Nanobody design against a UbiC transcription regulator-associated domain

The target was a UbiC transcription regulator-associated domain-containing protein from Levilactobacillus acidifarinae.

Target sequence: MALDAKREQLNHESYMIASAIKTAAAVGKSEATVRVHNEISEESIKNLSRYGILIANTVMDANSFKYTFTIVDASDK

Starting nanobody, numbered sequentially along the chain: QVQLVESGGGSVQAGGSLRLSCVASGDIDRILHLGWFRQAPGKEREGVAALNVEDGRTYYADSVKGRFTVSLDNAKNTVYLQMNSLKPEDTALYYCAAQTVFRSPSGPRIYPMYWGQGTQVTVSA

Every structure and every effect on binding described here comes from computation, not from experiment.

1. The first design paired Arg57Ser in the binder's CDR2 with Gln99Pro in CDR3. Arg57 had sat near the target's like-charged Arg50, and Gln99 had hydrogen-bonded to the target's Ile55 backbone. The result was a large predicted loss, with no reliable pose. Proline's rigidity and lack of a hydrogen-bond donor may have outweighed any relief of repulsion.

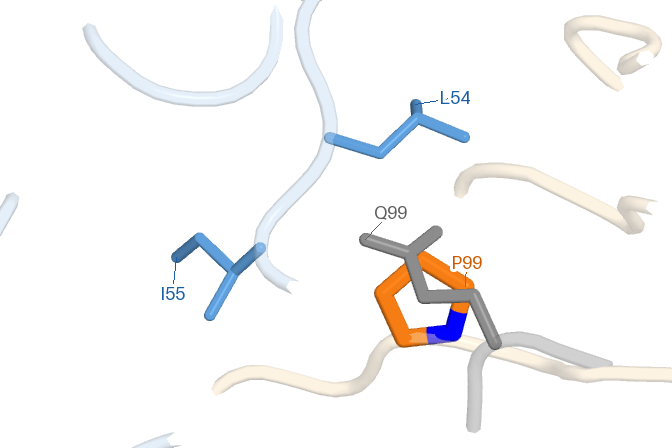
Gln99Pro beside target Leu54 and Ile55, with the old side chain gray, the new one orange and target residues blue. These views use one predicted model apiece and draw its polar contacts as dashes; the text follows the consensus of the predictions, so the two can differ.

2. Tyr111Leu changed a CDR3 residue that rested on the target's Ile45 and Ile55 and made a backbone hydrogen bond to its Thr58. This scored far below the baseline, still the starting nanobody. No dependable complex emerged, suggesting that hydrophobicity alone could not replace tyrosine's fit.

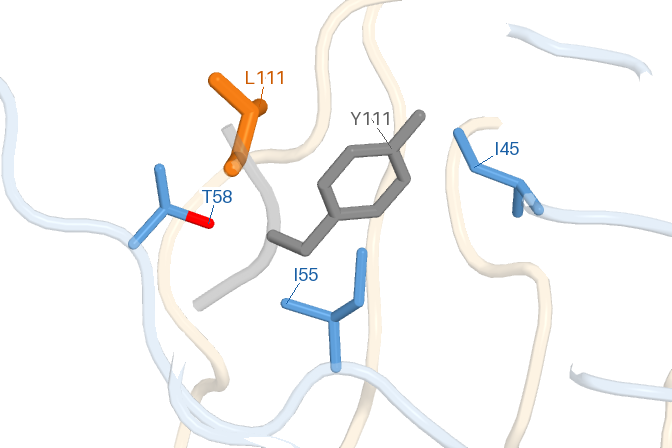
Tyr111Leu with target Ile45, Ile55 and Thr58.

3. Pro108Arg and Pro112Lys came together in CDR3. Pro108 had lain against the target's Glu39, Met60 and Phe65, while Pro112 had no lasting contact. A large predicted gain made this the baseline. Arg108 kept the packing and added a salt bridge to Glu39, and Lys112 grazed target Ala56. Binder Tyr111 and Met113 gained backbone-to-backbone hydrogen bonds with target Thr58 and Ala56, though framework Lys65 lost its salt bridge to target Asp73. Both the new charge and a loop freer to pair with the target's strand may have helped.

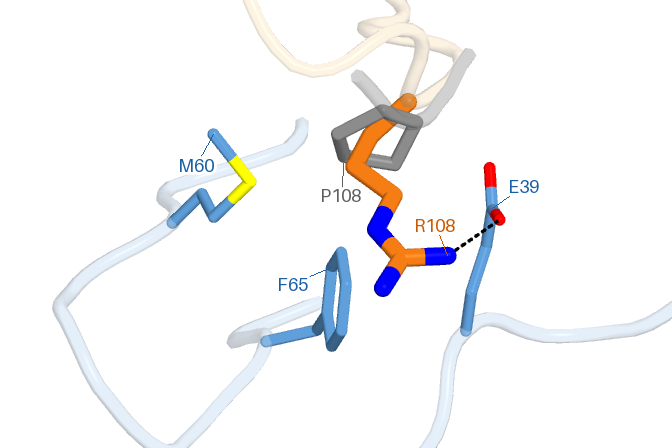
Pro108Arg with target Glu39, Met60 and Phe65.

4. Arg103Ser shortened a CDR3 side chain that only brushed the target's Glu42. It was predicted to be tolerated, ranking about level, and was not kept. Serine made no persistent contact, so the arginine had probably contributed little.

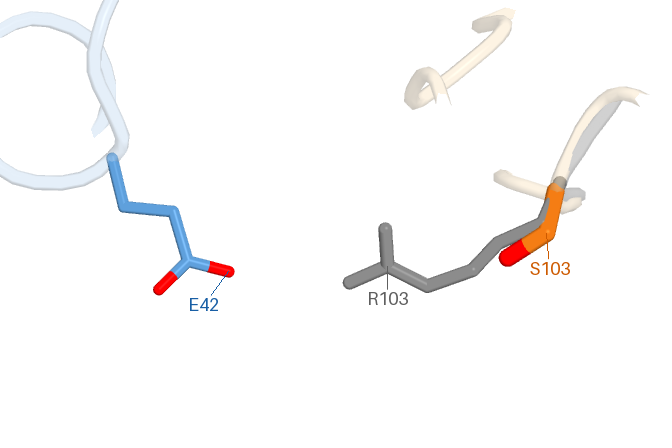
Arg103Ser near target Glu42.

5. Arg109Tyr was combined with Tyr111Glu. In CDR3, Arg109 had packed against the target's Glu39 and Glu42, formed a salt bridge with Glu39 and hydrogen-bonded to the Ile40 backbone; Tyr111 had covered the target's Ile45 and Ile55. The design ranked far lower and could not be placed with confidence. Removing a positive charge from an acidic patch and putting a negative one against isoleucines were both plausible causes.

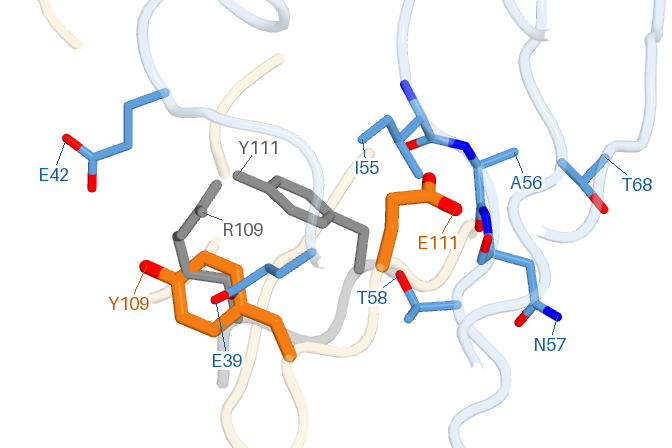
Arg109Tyr and Tyr111Glu laid onto the earlier design's pose, with target residues including Glu39, Glu42, Ile55 and Thr58.

6. Tyr111Ser removed the ring that lay across the target's Ile45 and Ile55. It scored below the baseline. Serine kept Ile55 and the backbone bonds to target Thr58 but no longer reached Ile45. Binder Arg109 now touched Ile45, giving up its salt bridge to target Glu39 and its bond to Ile40, so the ring may also have positioned this neighbor.

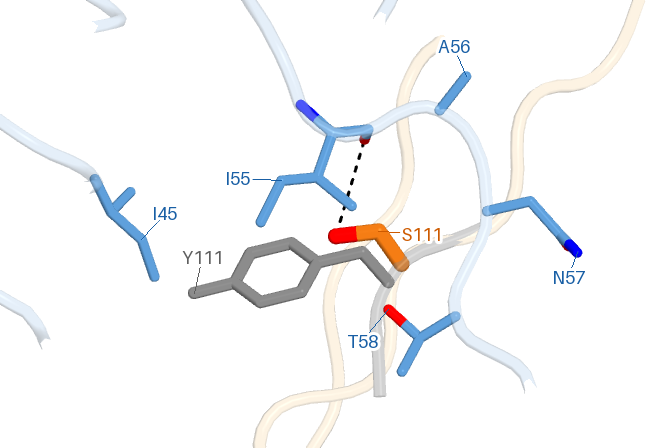
Tyr111Ser with target Ile45, Ile55 and Thr58.

7. Here Arg109Tyr accompanied Met113Ile. Arg109 had engaged the target's Glu39, Ile40 and Glu42, and Met113, also in CDR3, had packed against its Ala56 and Thr70. The pair was predicted to be damaging. Tyr109 retained only a backbone hydrogen bond to Glu39, and Ile113 held Ala56 but lost Thr70. The missing charge, the shorter reach or both could have been responsible.

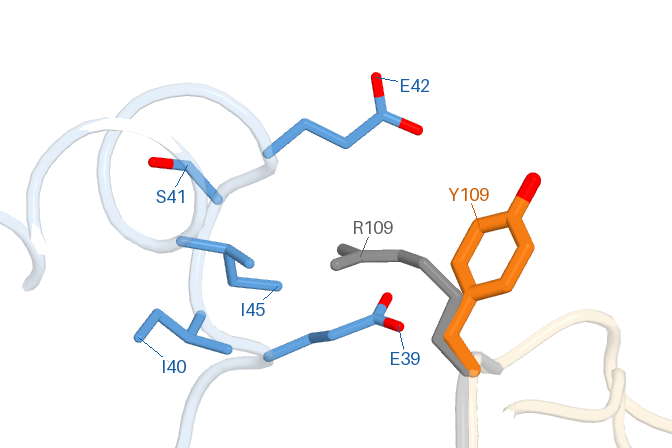
Arg109Tyr with target Glu39, Ile40, Glu42 and Ile45.

8. Ile110Leu and Tyr111Gln altered adjacent CDR3 residues, the first touching the target's Thr58 and Met60, the second its Ile45 and Ile55. A large predicted loss followed, without a trustworthy pose. Polar glutamine probably suited the isoleucines poorly, though leucine's different branching may also have mattered.

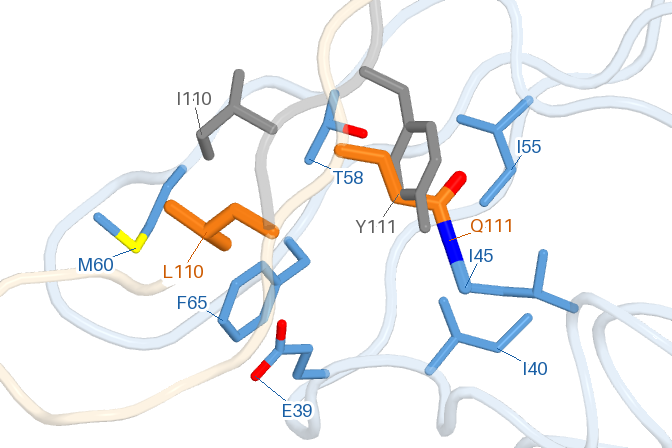
Tyr111Gln and Ile110Leu with target residues including Ile45, Ile55, Thr58 and Met60.

9. Arg103Tyr and Ile110Arg replaced, respectively, a marginal contact with the target's Glu42 and packing on its Thr58 and Met60. The design scored far below the baseline. Tyr103 found no stable partner. Arg110 still touched Thr58 and Met60, but binder Arg109 lost its salt bridge to target Glu39 and its bond to Ile40. A third consecutive arginine may have disturbed the loop, although the tyrosine could not be excluded.

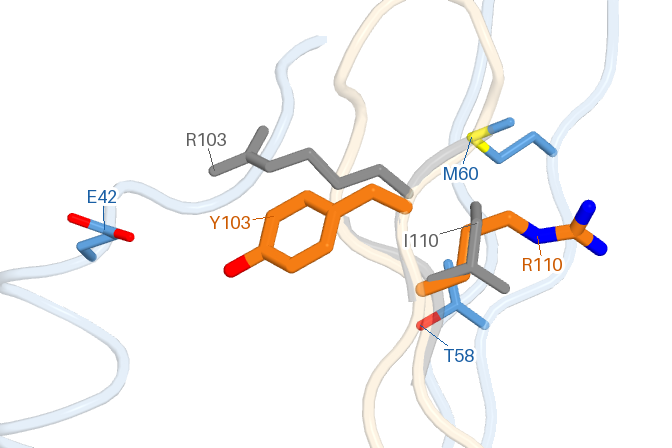
Ile110Arg and Arg103Tyr with target Glu42, Thr58 and Met60.

10. Gln99Asn trimmed a methylene from the amide side chain that hydrogen-bonded to the target's Ile55 backbone. The edit was predicted to be advantageous and joined the baseline. Asparagine kept the bond, and binder Ala50 in CDR2 regained contact with target Val72. Perhaps the shorter side chain let the surfaces settle closer.

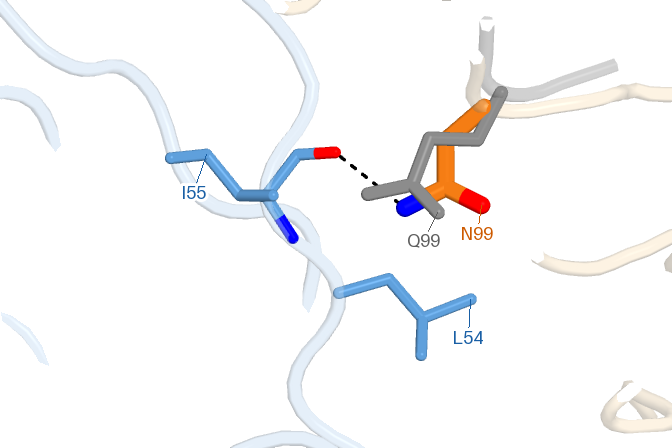
Gln99Asn beside target Leu54 and Ile55.

11. Met113Tyr put an aromatic ring where methionine had met the target's Ala56 and Thr70. It ranked far lower. Yet tyrosine kept those contacts and added hydrogen bonds to target Asn57 and Thr70, while binder Ala50 lost target Val72. The contacts did not readily explain so large a drop; the rigid ring may have shifted the fit.

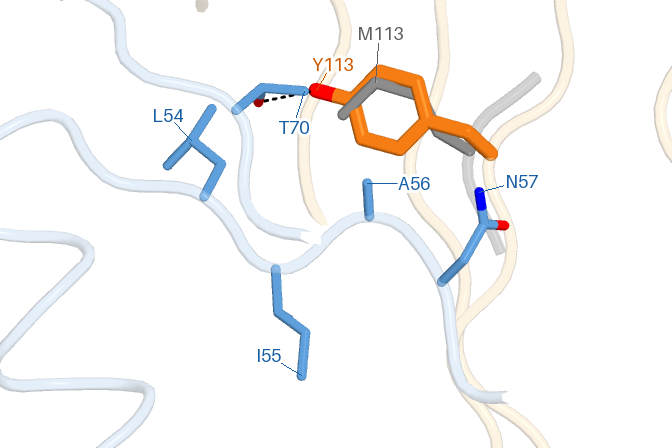
Met113Tyr with target Ala56, Asn57 and Thr70.

12. Tyr59Asn was paired with Tyr111Gln. Tyr59, in CDR2, had lain along the target's Ser49, Arg50 and Gly52 and hydrogen-bonded to the Ser49 backbone, while Tyr111 had covered its Ile45 and Ile55. The predicted loss was large, and no convincing pose was found. Smaller amides probably could not replace the rings' broad surfaces, though their separate effects remained unknown.

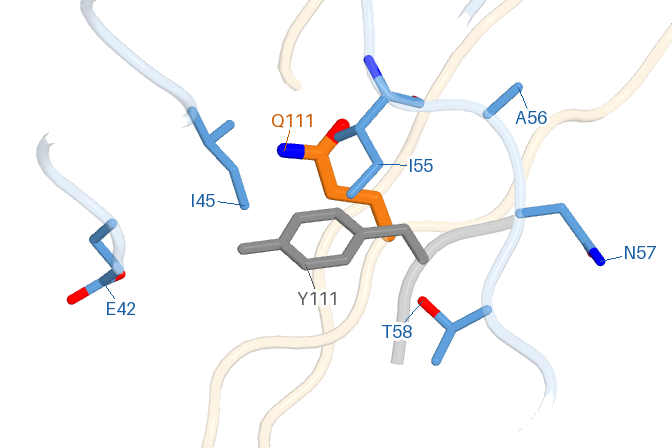
Tyr111Gln laid onto the earlier design's pose, with target Ile45, Ile55 and Thr58.

13. Lys112Thr changed a CDR3 residue that just reached the target's Ala56. The ranking was essentially unchanged, and lysine stayed. Threonine touched Ala56 just as lightly, suggesting that a positive charge mattered little here.

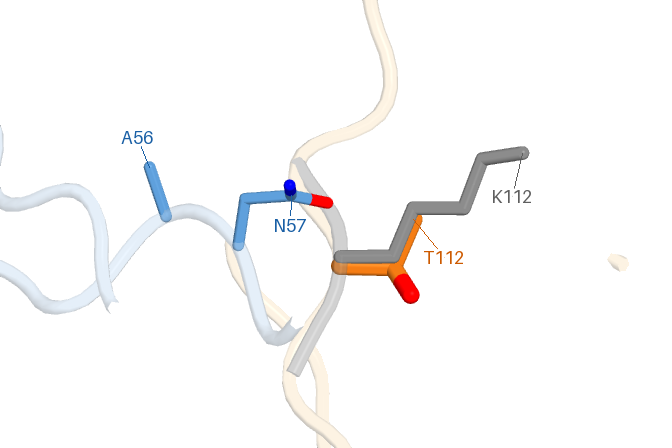
Lys112Thr near target Ala56 and Asn57.

14. Arg108Gly came with Met113Leu. Arg108 had spanned the target's Glu39, Met60 and Phe65, and Met113 its Ala56 and Thr70. Together they were predicted to be severely damaging. Gly108 only skimmed Glu39, losing the salt bridge and packing, while Leu113, like isoleucine earlier, missed Thr70. Either loss could have outweighed a new backbone bond between binder Lys112 and Ala56.

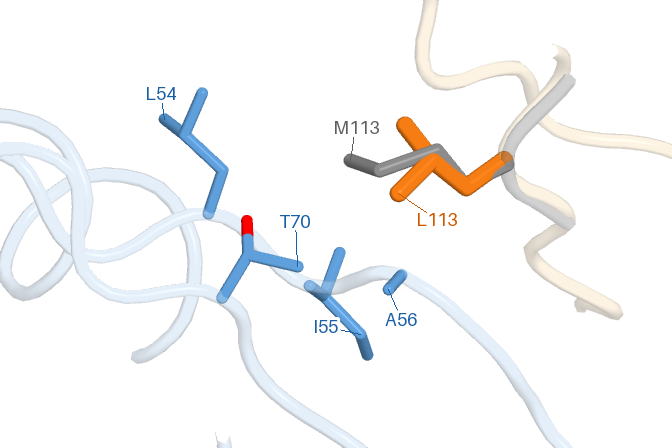
Met113Leu with target Leu54, Ile55, Ala56 and Thr70.

15. Arg109Lys changed the positively charged group that engaged the target's Glu39, Ile40 and Glu42. It scored below the baseline. Lysine kept the backbone bond to Glu39 but formed its salt bridge with Glu42 instead, losing the packing and the Ile40 bond. Binder Arg108 also stopped packing on Glu39. Arginine's flat guanidinium, able to donate hydrogen bonds in several directions, apparently offered more than charge.

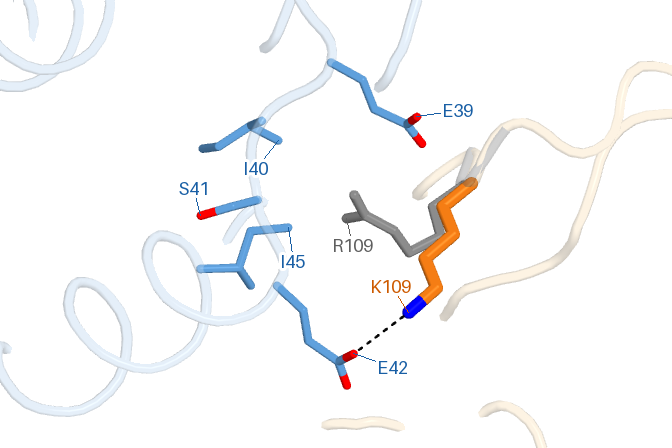
Arg109Lys with target Glu39, Ile40, Glu42 and Ile45.

16. Tyr59Ile and Tyr111His replaced the rings lying on the target's Ser49, Arg50 and Gly52 and on its Ile45 and Ile55, respectively. This design ranked far lower. Ile59 touched target Gly52 and Val72 but lost Ser49 and Arg50, and His111 kept Ile55 and the Thr58 backbone bonds but lost Ile45. Both thus let go of helical residues on the target, a plausible shared cause.

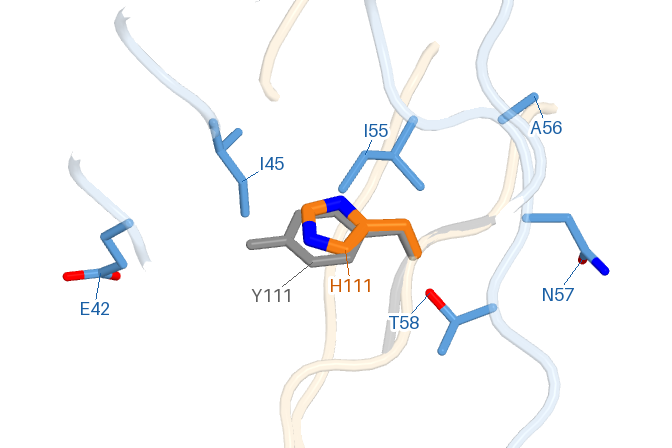
Tyr111His with target Ile45, Ile55 and Thr58.

17. Arg109Lys was combined with Tyr111Met, changing the residues that held the target's Glu39 region and its Ile45 and Ile55. The outcome was a large predicted loss, with no credible pose. Lysine alone had cost less, so methionine probably added to the damage, perhaps because a flexible chain could not stand in for the ring.

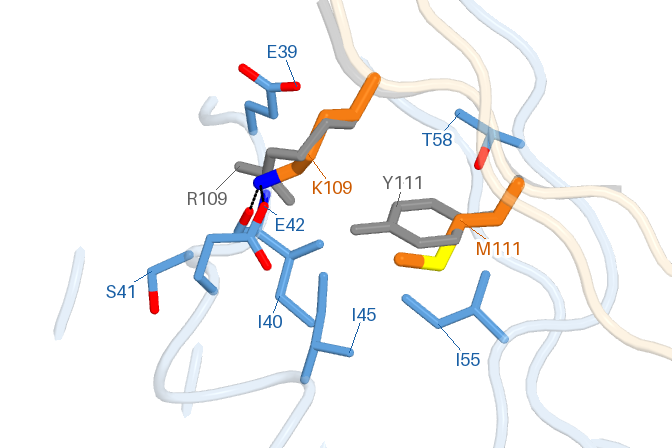
Arg109Lys and Tyr111Met with target residues including Glu39, Glu42, Ile45 and Ile55.

The best design was the tenth, carrying Gln99Asn, Pro108Arg and Pro112Lys. It ranked far above the starting nanobody and had a confidently predicted interface.

Its sequence: QVQLVESGGGSVQAGGSLRLSCVASGDIDRILHLGWFRQAPGKEREGVAALNVEDGRTYYADSVKGRFTVSLDNAKNTVYLQMNSLKPEDTALYYCAANTVFRSPSGRRIYKMYWGQGTQVTVSA

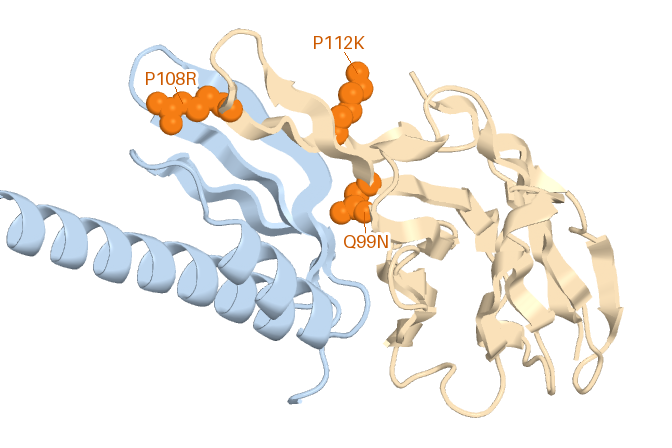
The whole final complex, with the target pale blue, the binder pale orange and side chains that differ from the start as orange spheres.

The predictions favored a CDR3 whose backbone paired with the target's strand at Ala56 and Thr58. Along that loop they favored Arg108 and Arg109 against the target's Glu39 and Glu42, Tyr111 across its Ile45 and Ile55, slender Met113 reaching its Ala56 and Thr70, and the short amide of Asn99 at its Ile55 backbone. Binder Ile110, on target Thr58 and Met60, and Tyr59, on target Ser49 and Arg50, also seemed worth keeping, although they were changed only alongside other edits. Binder positions 103 and 112 accepted small polar residues.

The predictions argued against every replacement tried for Tyr111, against lysine at 109 and against tyrosine at 113. Less certainly, they disfavored proline at 99, glycine at 108, arginine at 110 and branched side chains at 113.